Fitting a Small Binder to a Bradyrhizobium Cupin

A phenylalanine sits on a loop of the target, a cupin from Bradyrhizobium, just past a strand that pairs with a strand of the binder. The binder, an 83-residue miniprotein, also lays its helices against hydrophobic side chains nearby. All structures and binding effects here are computed, not measured, and may be mistaken.

Target sequence: MPPGPGPALHRHPYAETFIVLEGRVRFTIEGRDVEAGAGSVVVAPAHAAHTFSNPGPGRLLQVDIHASDRFVTEWLVPEAERPQGQVAAPRETKA

Starting binder: SFSKEDIIELIKRIIKEAIDSSDVDKEDVAEVIAKRLEAFAAASDDYKVKFEEEEEDDTLPLRVKIIDKDDPPKVQNFWIQVR

The two are predicted to dock like this:
């Protein structure tokens, strides 16, 4: 992930775990800012509004884990403000 | 069988070993996770691991299913995005 914005502000009905492998990431989780580097583990609690960005100067390499039977995203911004351009209807997948 | 916390701890260990062993790219991380989960399942008689890729769009998560050997089998799901 290059320097700059990541996903728009959103939340999940489950906790999301972020594991940083390389570079730096800046999270906003429930309005609180956290910056983390390689080797860090950050958790957005269930229902917590969050977003993140790469402050740079290098790339961010990160793994995001959703430990849930369903992958569900609630976007908290208008569709036009989503920086990745992903238009996702909420997805419910069968187990 | 694994809890969701157990799955997260396993993935943390796999990722730590990947960091310690070499430089990694986005494609390499997903492949390392997949290979090591499959090897872990193959070394154990207790469960199977299955992967379901959604699309070529890298903003979509990889679905991972951990299936125990109960009758009927229990399935734990998690979803991985590499950025």
């Amino acid at each position: 992930m290059p320097p700059g914005p990541g996903p728009a502000l959103h939340r999940h009905p489950y906790a999301e775990t972020f594991i940083v492998l390389e570079g730096r990431v800046r999270f906003t989780i429930e309005g609180r800012d956290v910056e983390a580097g390689a080797g860090s583990v950050v958790v957005a609690p269930a229902h917590a509004a969050h977003t993140f960005s790469n402050p740079g100067p290098g790339r961010l390499l990160q793994v995001d884990i959703h430990a849930s039977d369903r992958f569900v995203t609630e976007w908290l911004v208008p569709e036009a403000e989503r920086p990745q351009g992903q238009v996702a209807a909420p997805r419910e997948t069968k187990a | 069988s694994f809890s969701k916390e157990d799955i997260i701890e396993l993935i943390k260990r796999i990722i730590k070993e990947a960091i310690d062993s070499s430089d990694v790219d986005k494609e390499d991380v997903a492949e390392v996770i997949a290979k090591r989960l499959e090897a872990f399942a193959a070394a154990s008689d207790d469960y199977k691991v299955k992967f379901e890729e959604e699309e070529e769009d890298d903003t979509l998560p990889l679905r991972v299913k951990i299936i125990d050997k109960d009758d009927p089998p229990k399935v734990q799901n998690f979803w991985i995005q590499v950025r």

Changes are always to the binder, and target residues are marked as such. Each design is compared with the template, the best design so far, which stays in place until another beats it.

Consider Pro61Ile, Arg63Leu and Val82Ser. On the second strand, Pro61 rests on target Phe71 and Arg63 has no lasting contact; on the third, Val82 grazes target Leu61, Gln62 and Val63. Does predicted binding drop? Yes, it drops. Ile61 still meets target Phe71 and Leu63 reaches target Thr93, but Ser82 brushes only target Gln62. A small polar group may suit this hydrophobic neighborhood poorly.

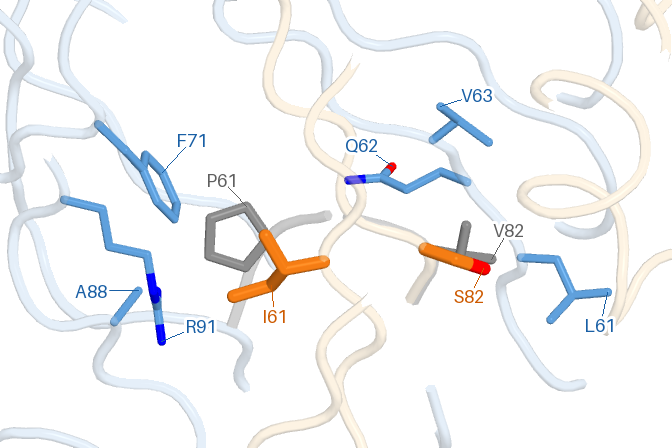
Pro61Ile and Val82Ser near target Leu61, Val63 and Phe71, with old side chains gray, new ones orange and target residues blue. Only one of the repeated predictions is pictured each time, with dashes for its possible hydrogen bonds; the discussion ignores those that don't recur across predictions.

On the third strand, Asn77 hydrogen-bonds to target Asp69 and, backbone to backbone, to target Ser68. Arg83 touches target Met1 and Phe52 and forms a salt bridge with target Asp64. Do Asn77Ala and Arg83His loosen the modelled hold? Yes, it weakens. His83 trades the salt bridge for a hydrogen bond, while Ala77 loses asparagine's hydrogen bonds, possibly fraying that end of the strand pairing.

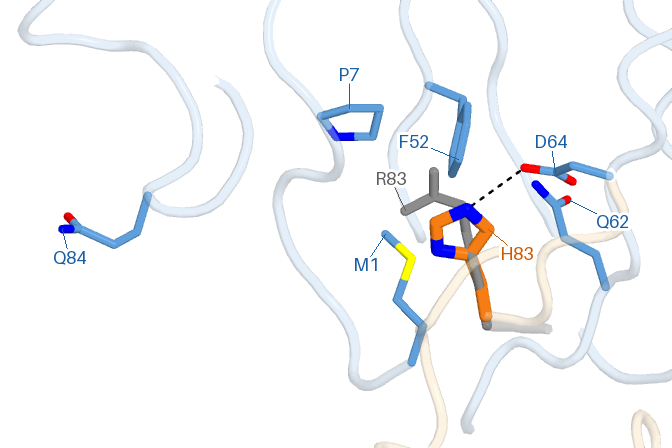
Arg83His beside target Met1, Phe52, Gln62 and Asp64.

Lys4, on the first helix, leans on target Ala67. Loop residue Asp25 skims target Arg59 and Leu61, and second-strand Leu60 skims target Gln86. What happens to predicted affinity with Lys4Glu, Asp25Gly and Leu60Met? It holds about steady. Glu4 keeps its contact despite the reversed charge, suggesting that charge matters little there. Gly25 and Met60 make no lasting contact.

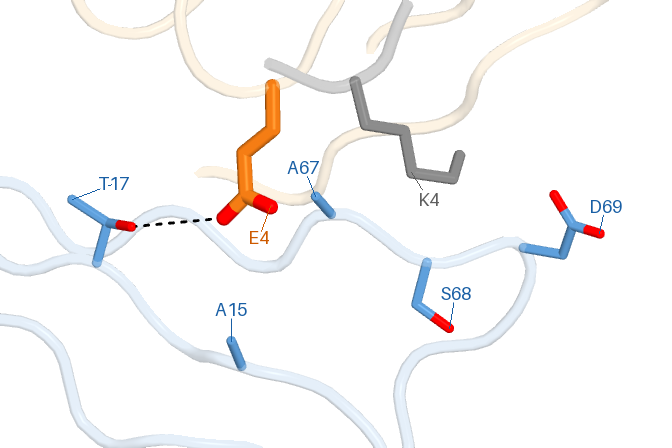
Lys4Glu near target Thr17, Ala67 and Asp69.

On the third strand, Phe78 lies against target Ala67, while Gln81 pairs with the backbone of target Asp64 and hydrogen-bonds to target His66. Would Phe78Tyr and Gln81Met make a better binder? Probably not; the prediction is about unchanged. Tyrosine preserves the ring contact and methionine the backbone pairing. The lost bond to target His66 seems dispensable.

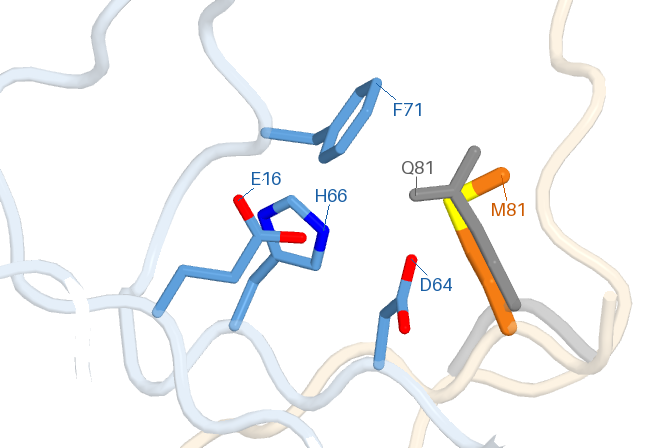
Gln81Met beside target Asp64, His66 and Phe71.

Ile19, on the first helix, meets target Leu21. Leu60 grazes target Gln86, and third-strand Val75 grazes target Asp69. If only gains are worth pursuing, do Ile19Val, Leu60Ile and Val75Pro qualify? They don't; predicted binding falls steeply, and no reliable complex emerges. Proline lacks a backbone NH and may disrupt the strand, though no change is tested alone.

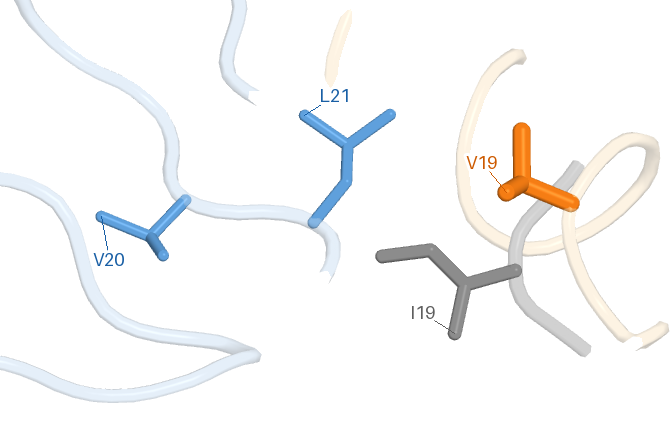
Ile19Val near target Val20 and Leu21.

Take Pro61Gly and Arg83Lys, which replace the proline against target Phe71 and the arginine paired with target Asp64. Does computed binding decline? It does. Lys83 keeps the salt bridge but leaves target Met1, and Gly61 loses the target ring. Thinner packing, or a strand made floppier by glycine, could be responsible.

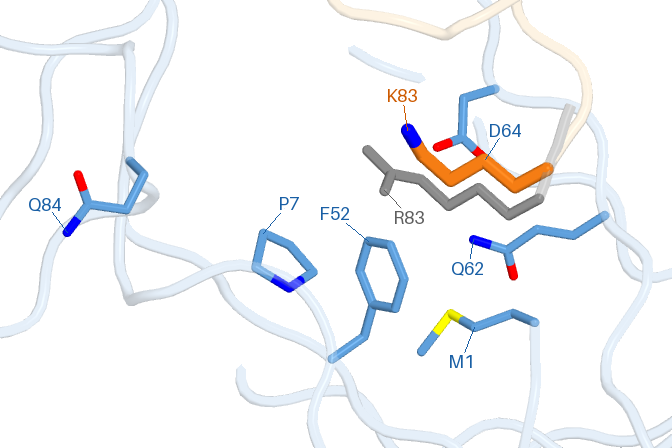
Arg83Lys beside target Met1, Phe52 and Asp64.

Lys4 touches target Ala67, Asn77 bonds to target Ser68 and Asp69, and Val82 lightly contacts the target strand. Do Lys4Arg, Asn77Asp and Val82Leu reduce the predicted hold? Yes, severely, leaving no trustworthy binding arrangement. Asp77 would put a negative charge next to target Asp69, a plausible but unproven cause.

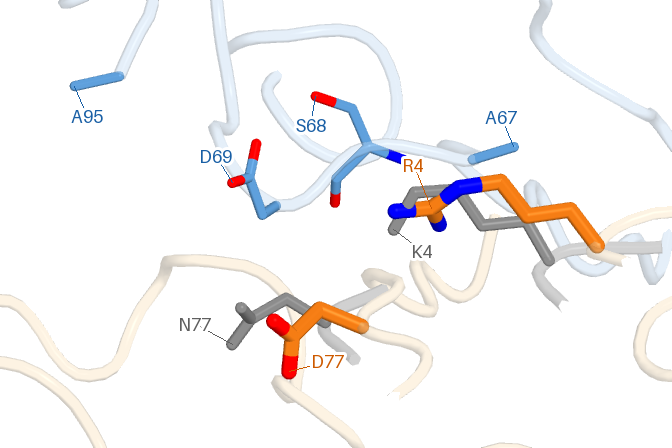
Asn77Asp and Lys4Arg near target Ala67, Ser68 and Asp69.

Ile33, on the second helix, sits against target Val63, and Asn77 lies by target Ser68 and Asp69. How does predicted affinity respond to Ile33Gln and Asn77Lys? It falls sharply, and the binder cannot be placed with confidence. Lysine might complement target Asp69, but any benefit does not show. Losing asparagine's geometry could hurt, as could putting polar glutamine into a hydrophobic contact.

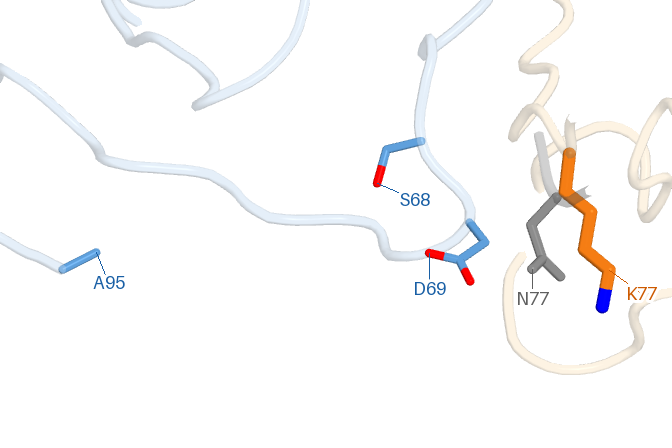
Asn77Lys near target Ser68 and Asp69.

Ile15, on the first helix, touches target Ile19, Leu21 and Val63. First-strand Glu52 has no lasting contact, and Arg83 pairs with target Asp64. Would Ile15Ala, Glu52Phe and Arg83His improve the binder? The prediction says yes, and this becomes the template. Ala15 keeps only target Leu21, but the binder's Ile8 gains target Thr17 and Ile65, so the helix may settle differently. The binder's Phe52 stays clear of the target. His83 hydrogen-bonds to target Asp64 and nestles against target Met1, Phe52 and Gln62. That histidine is acceptable here points to Asn77Ala as the trouble in their earlier combination.

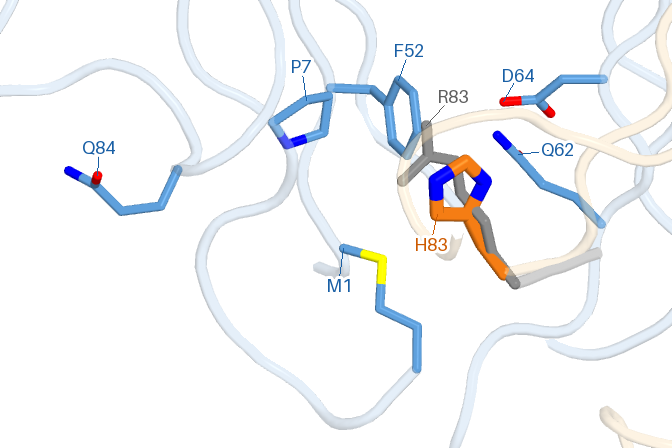
Arg83His among target Met1, Phe52, Gln62 and Asp64.

Phe78 now covers target Ile65 and Ala67, while Gln81 bonds to target Asp64 and His66 and touches target Phe71. Do Phe78Ser and Gln81Trp earn a place? They don't; predicted binding is far poorer, with no dependable complex. Serine gives up a hydrophobic ring, and tryptophan may crowd the paired strands.

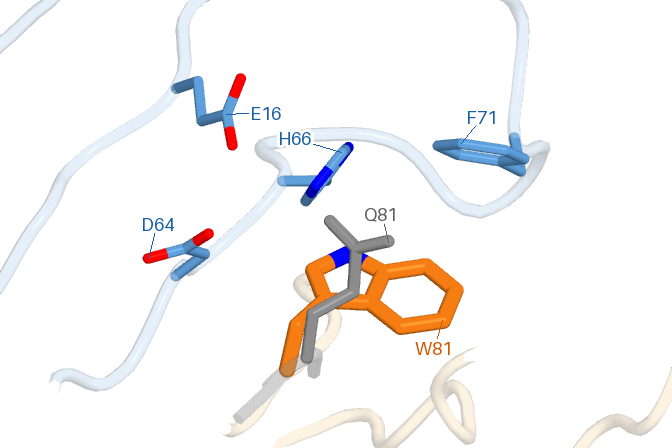
Gln81Trp beside target Asp64, His66 and Phe71.

The binder's Ile19 lies against target Leu21 and Leu61, and Val82 grazes target Leu61, Gln62 and Val63. With Ile19Val and Val82Ile, does predicted binding drop? No, it climbs, and both changes enter the template. Val19 retains target Leu21, Ile82 keeps the same light contacts, and Lys16 gains a hydrogen bond to the backbone of target Gly39. Both swaps preserve branching near the backbone and may fine-tune the fit. Val19 is evidently tolerable here, despite its earlier showing with other partners.

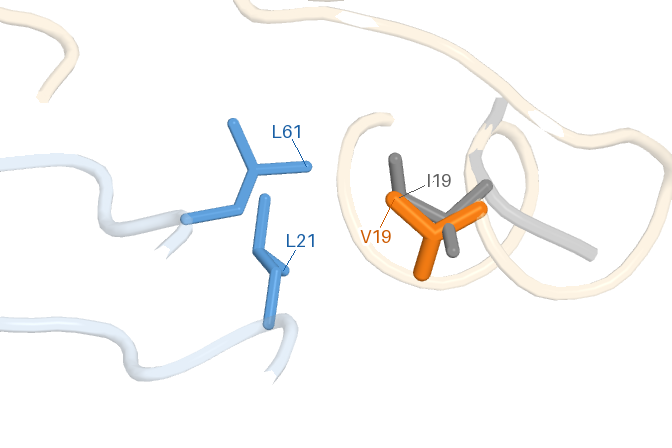
Ile19Val beside target Leu21 and Leu61.

Lys4 still rests on target Ala67, and Asn77 still bonds to target Ser68 and Asp69. Do Lys4Ile and Asn77Tyr weaken the modelled grip? Yes, it slackens. Ile4 keeps its contact, but Tyr77 merely leans on target Asp69 without the hydrogen bonds. As with alanine, touching seems a poor substitute for bonding.

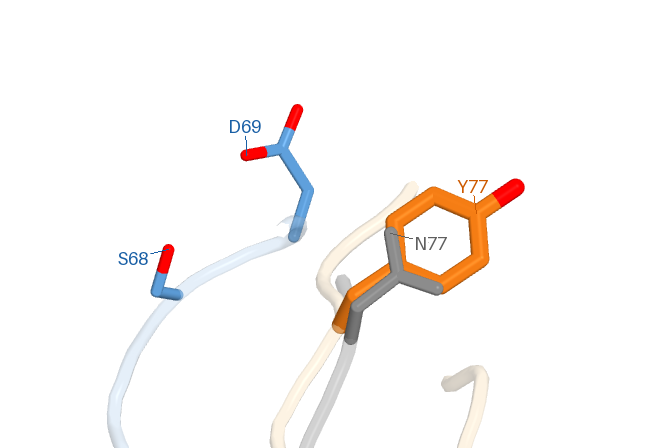
Asn77Tyr near target Ser68 and Asp69.

Loop residue Asp23 forms a salt bridge with target Arg59 but sits near the like charge of target Glu22. Val29, on the second helix, meets target Leu21. What do Asp23Phe and Val29Ala do to predicted affinity? It falls. Phe23 touches target Leu21 and Leu61 and bonds to target Arg59 through its backbone, but the salt bridge is gone. Ala29 hardly reaches target Leu21. Either loss may outweigh the new packing.

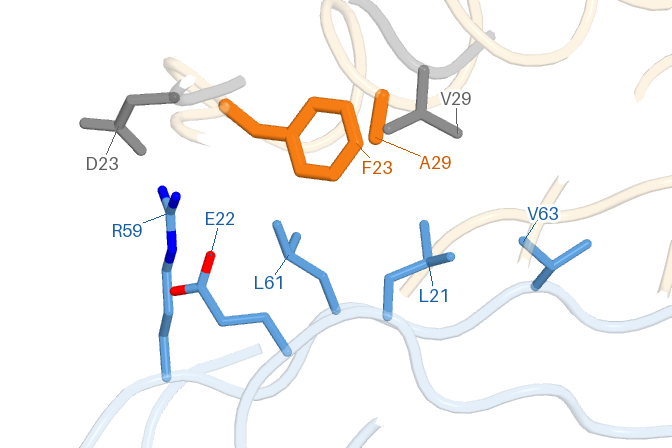
Asp23Phe and Val29Ala near target Leu21, Glu22, Arg59 and Leu61.

Would Lys4Ser and Val29Ala help, shortening the side chains against target Ala67 and Leu21? Probably not; the prediction looks worse. Ser4 only skims target Ala67, and Ala29 loses steady contact. Val29Ala recurs in weaker designs, which suggests its lost bulk matters, though Ser4 may contribute.

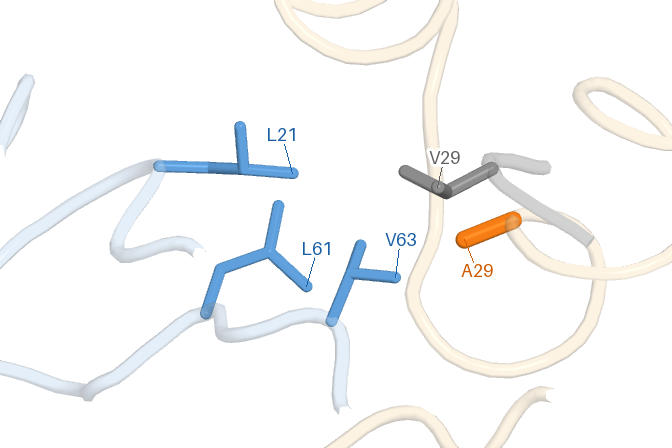
Val29Ala near target Leu21, Leu61 and Val63.

Phe51 and Glu54 lie on the first strand, with no lasting target contact. Do Phe51Ile and Glu54Thr clear the bar of improved binding? They do; predicted binding goes up, and they join the template. Neither new residue engages the target, and Pro61 loses target Phe71, so the contacts do not explain the gain. Isoleucine and threonine favor strands and might steady the binder's sheet.

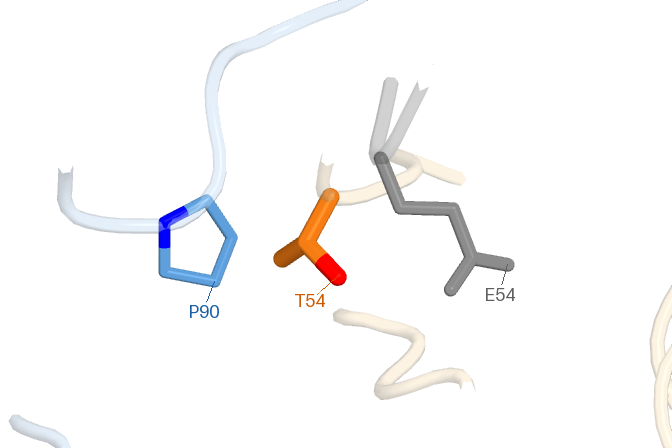
Glu54Thr with target Pro90.

Now judge Glu56Val, Pro61Thr and Arg63Lys, at first- and second-strand positions that currently lack steady contact. Does computed binding fall? No, it rises, and all are carried forward. Val56 reaches target Phe71, giving the ring a hydrophobic partner, which may account for the gain. Thr61 and Lys63 stay off the target, and Gln81 loses its bond to target His66.

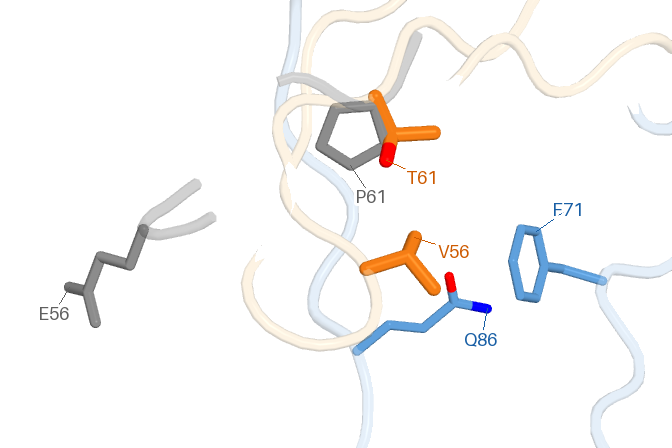
Glu56Val and Pro61Thr near target Phe71 and Gln86, with the old binder overlaid on the new pose.

First-helix Ile11 meets target Ile65, Val29 meets target Leu21 and Leu61, and Gln81 pairs with target Asp64 beside target Phe71. Do Ile11Ala, Val29Ala and Gln81Leu reduce the predicted hold? Yes, greatly. Leu81 keeps glutamine's contacts, but the alanines only brush the target, so hollowed helix packing is the likelier cause. Asp23 also loses its salt bridge, and Val56 leaves target Phe71.

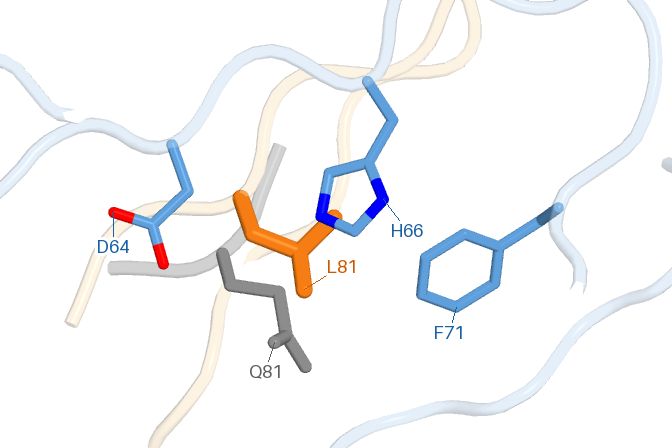
Gln81Leu beside target Asp64, His66 and Phe71.

First-helix Lys16 now just grazes target Leu21, and first-strand Glu53 skims target Ala89, Pro90 and Arg91. What happens to predicted affinity with Lys16Met and Glu53Asp? It stays about level, so the template stands. Met16 settles against target Ile19 and Gly39, while Asp53 loses touch. Extra contact at this rim seems to add little.

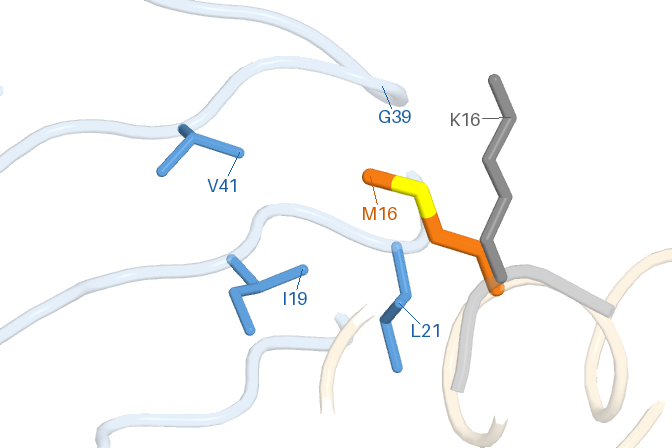
Lys16Met near target Ile19, Leu21, Gly39 and Val41.

The best design, predicted to bind far better than the start and with a confidently modelled interface, carries Ile15Ala, Ile19Val, Phe51Ile, Glu52Phe, Glu54Thr, Glu56Val, Pro61Thr, Arg63Lys, Val82Ile and Arg83His.

Final binder: SFSKEDIIELIKRIAKEAVDSSDVDKEDVAEVIAKRLEAFAAASDDYKVKIFETEVDDTLTLKVKIIDKDDPPKVQNFWIQIH

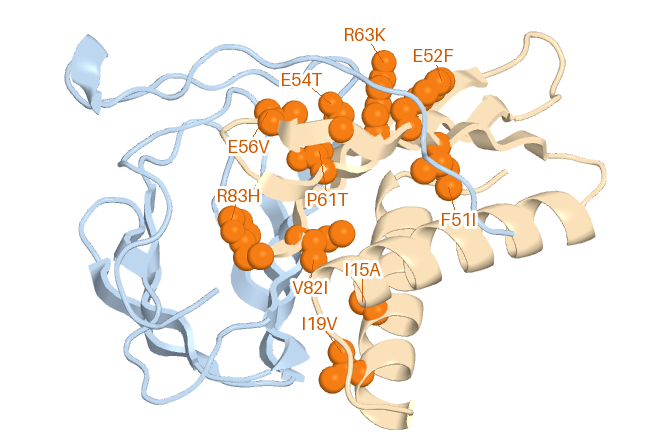
The final complex, with the target pale blue, the binder pale orange and side chains that differ from the start as orange spheres.

Since changes come in groups, individual credit remains an inference. The predictions favor a binder strand whose positions 77, 79, 81 and 83 pair with the backbone of target Ser68, His66, Asp64 and Gln62. They favor asparagine at 77, an aromatic ring at 78, and Trp79, never varied, against target His66, Arg70 and Phe71. Glutamine or methionine serves at 81, isoleucine or valine at 82, and histidine can replace arginine beside target Asp64.

On the helices, the predictions favor hydrophobic bulk at Ile11, Val29 and Ile33, around target Leu21, Val63 and Ile65, while smaller residues fit at 15 and 19. Target Phe71 appears to welcome valine at 56, and target Arg59 an aspartate at 23. The changes to avoid, on these predictions, are replacing Asn77, shrinking Val29 or Phe78, and putting proline into the pairing strand.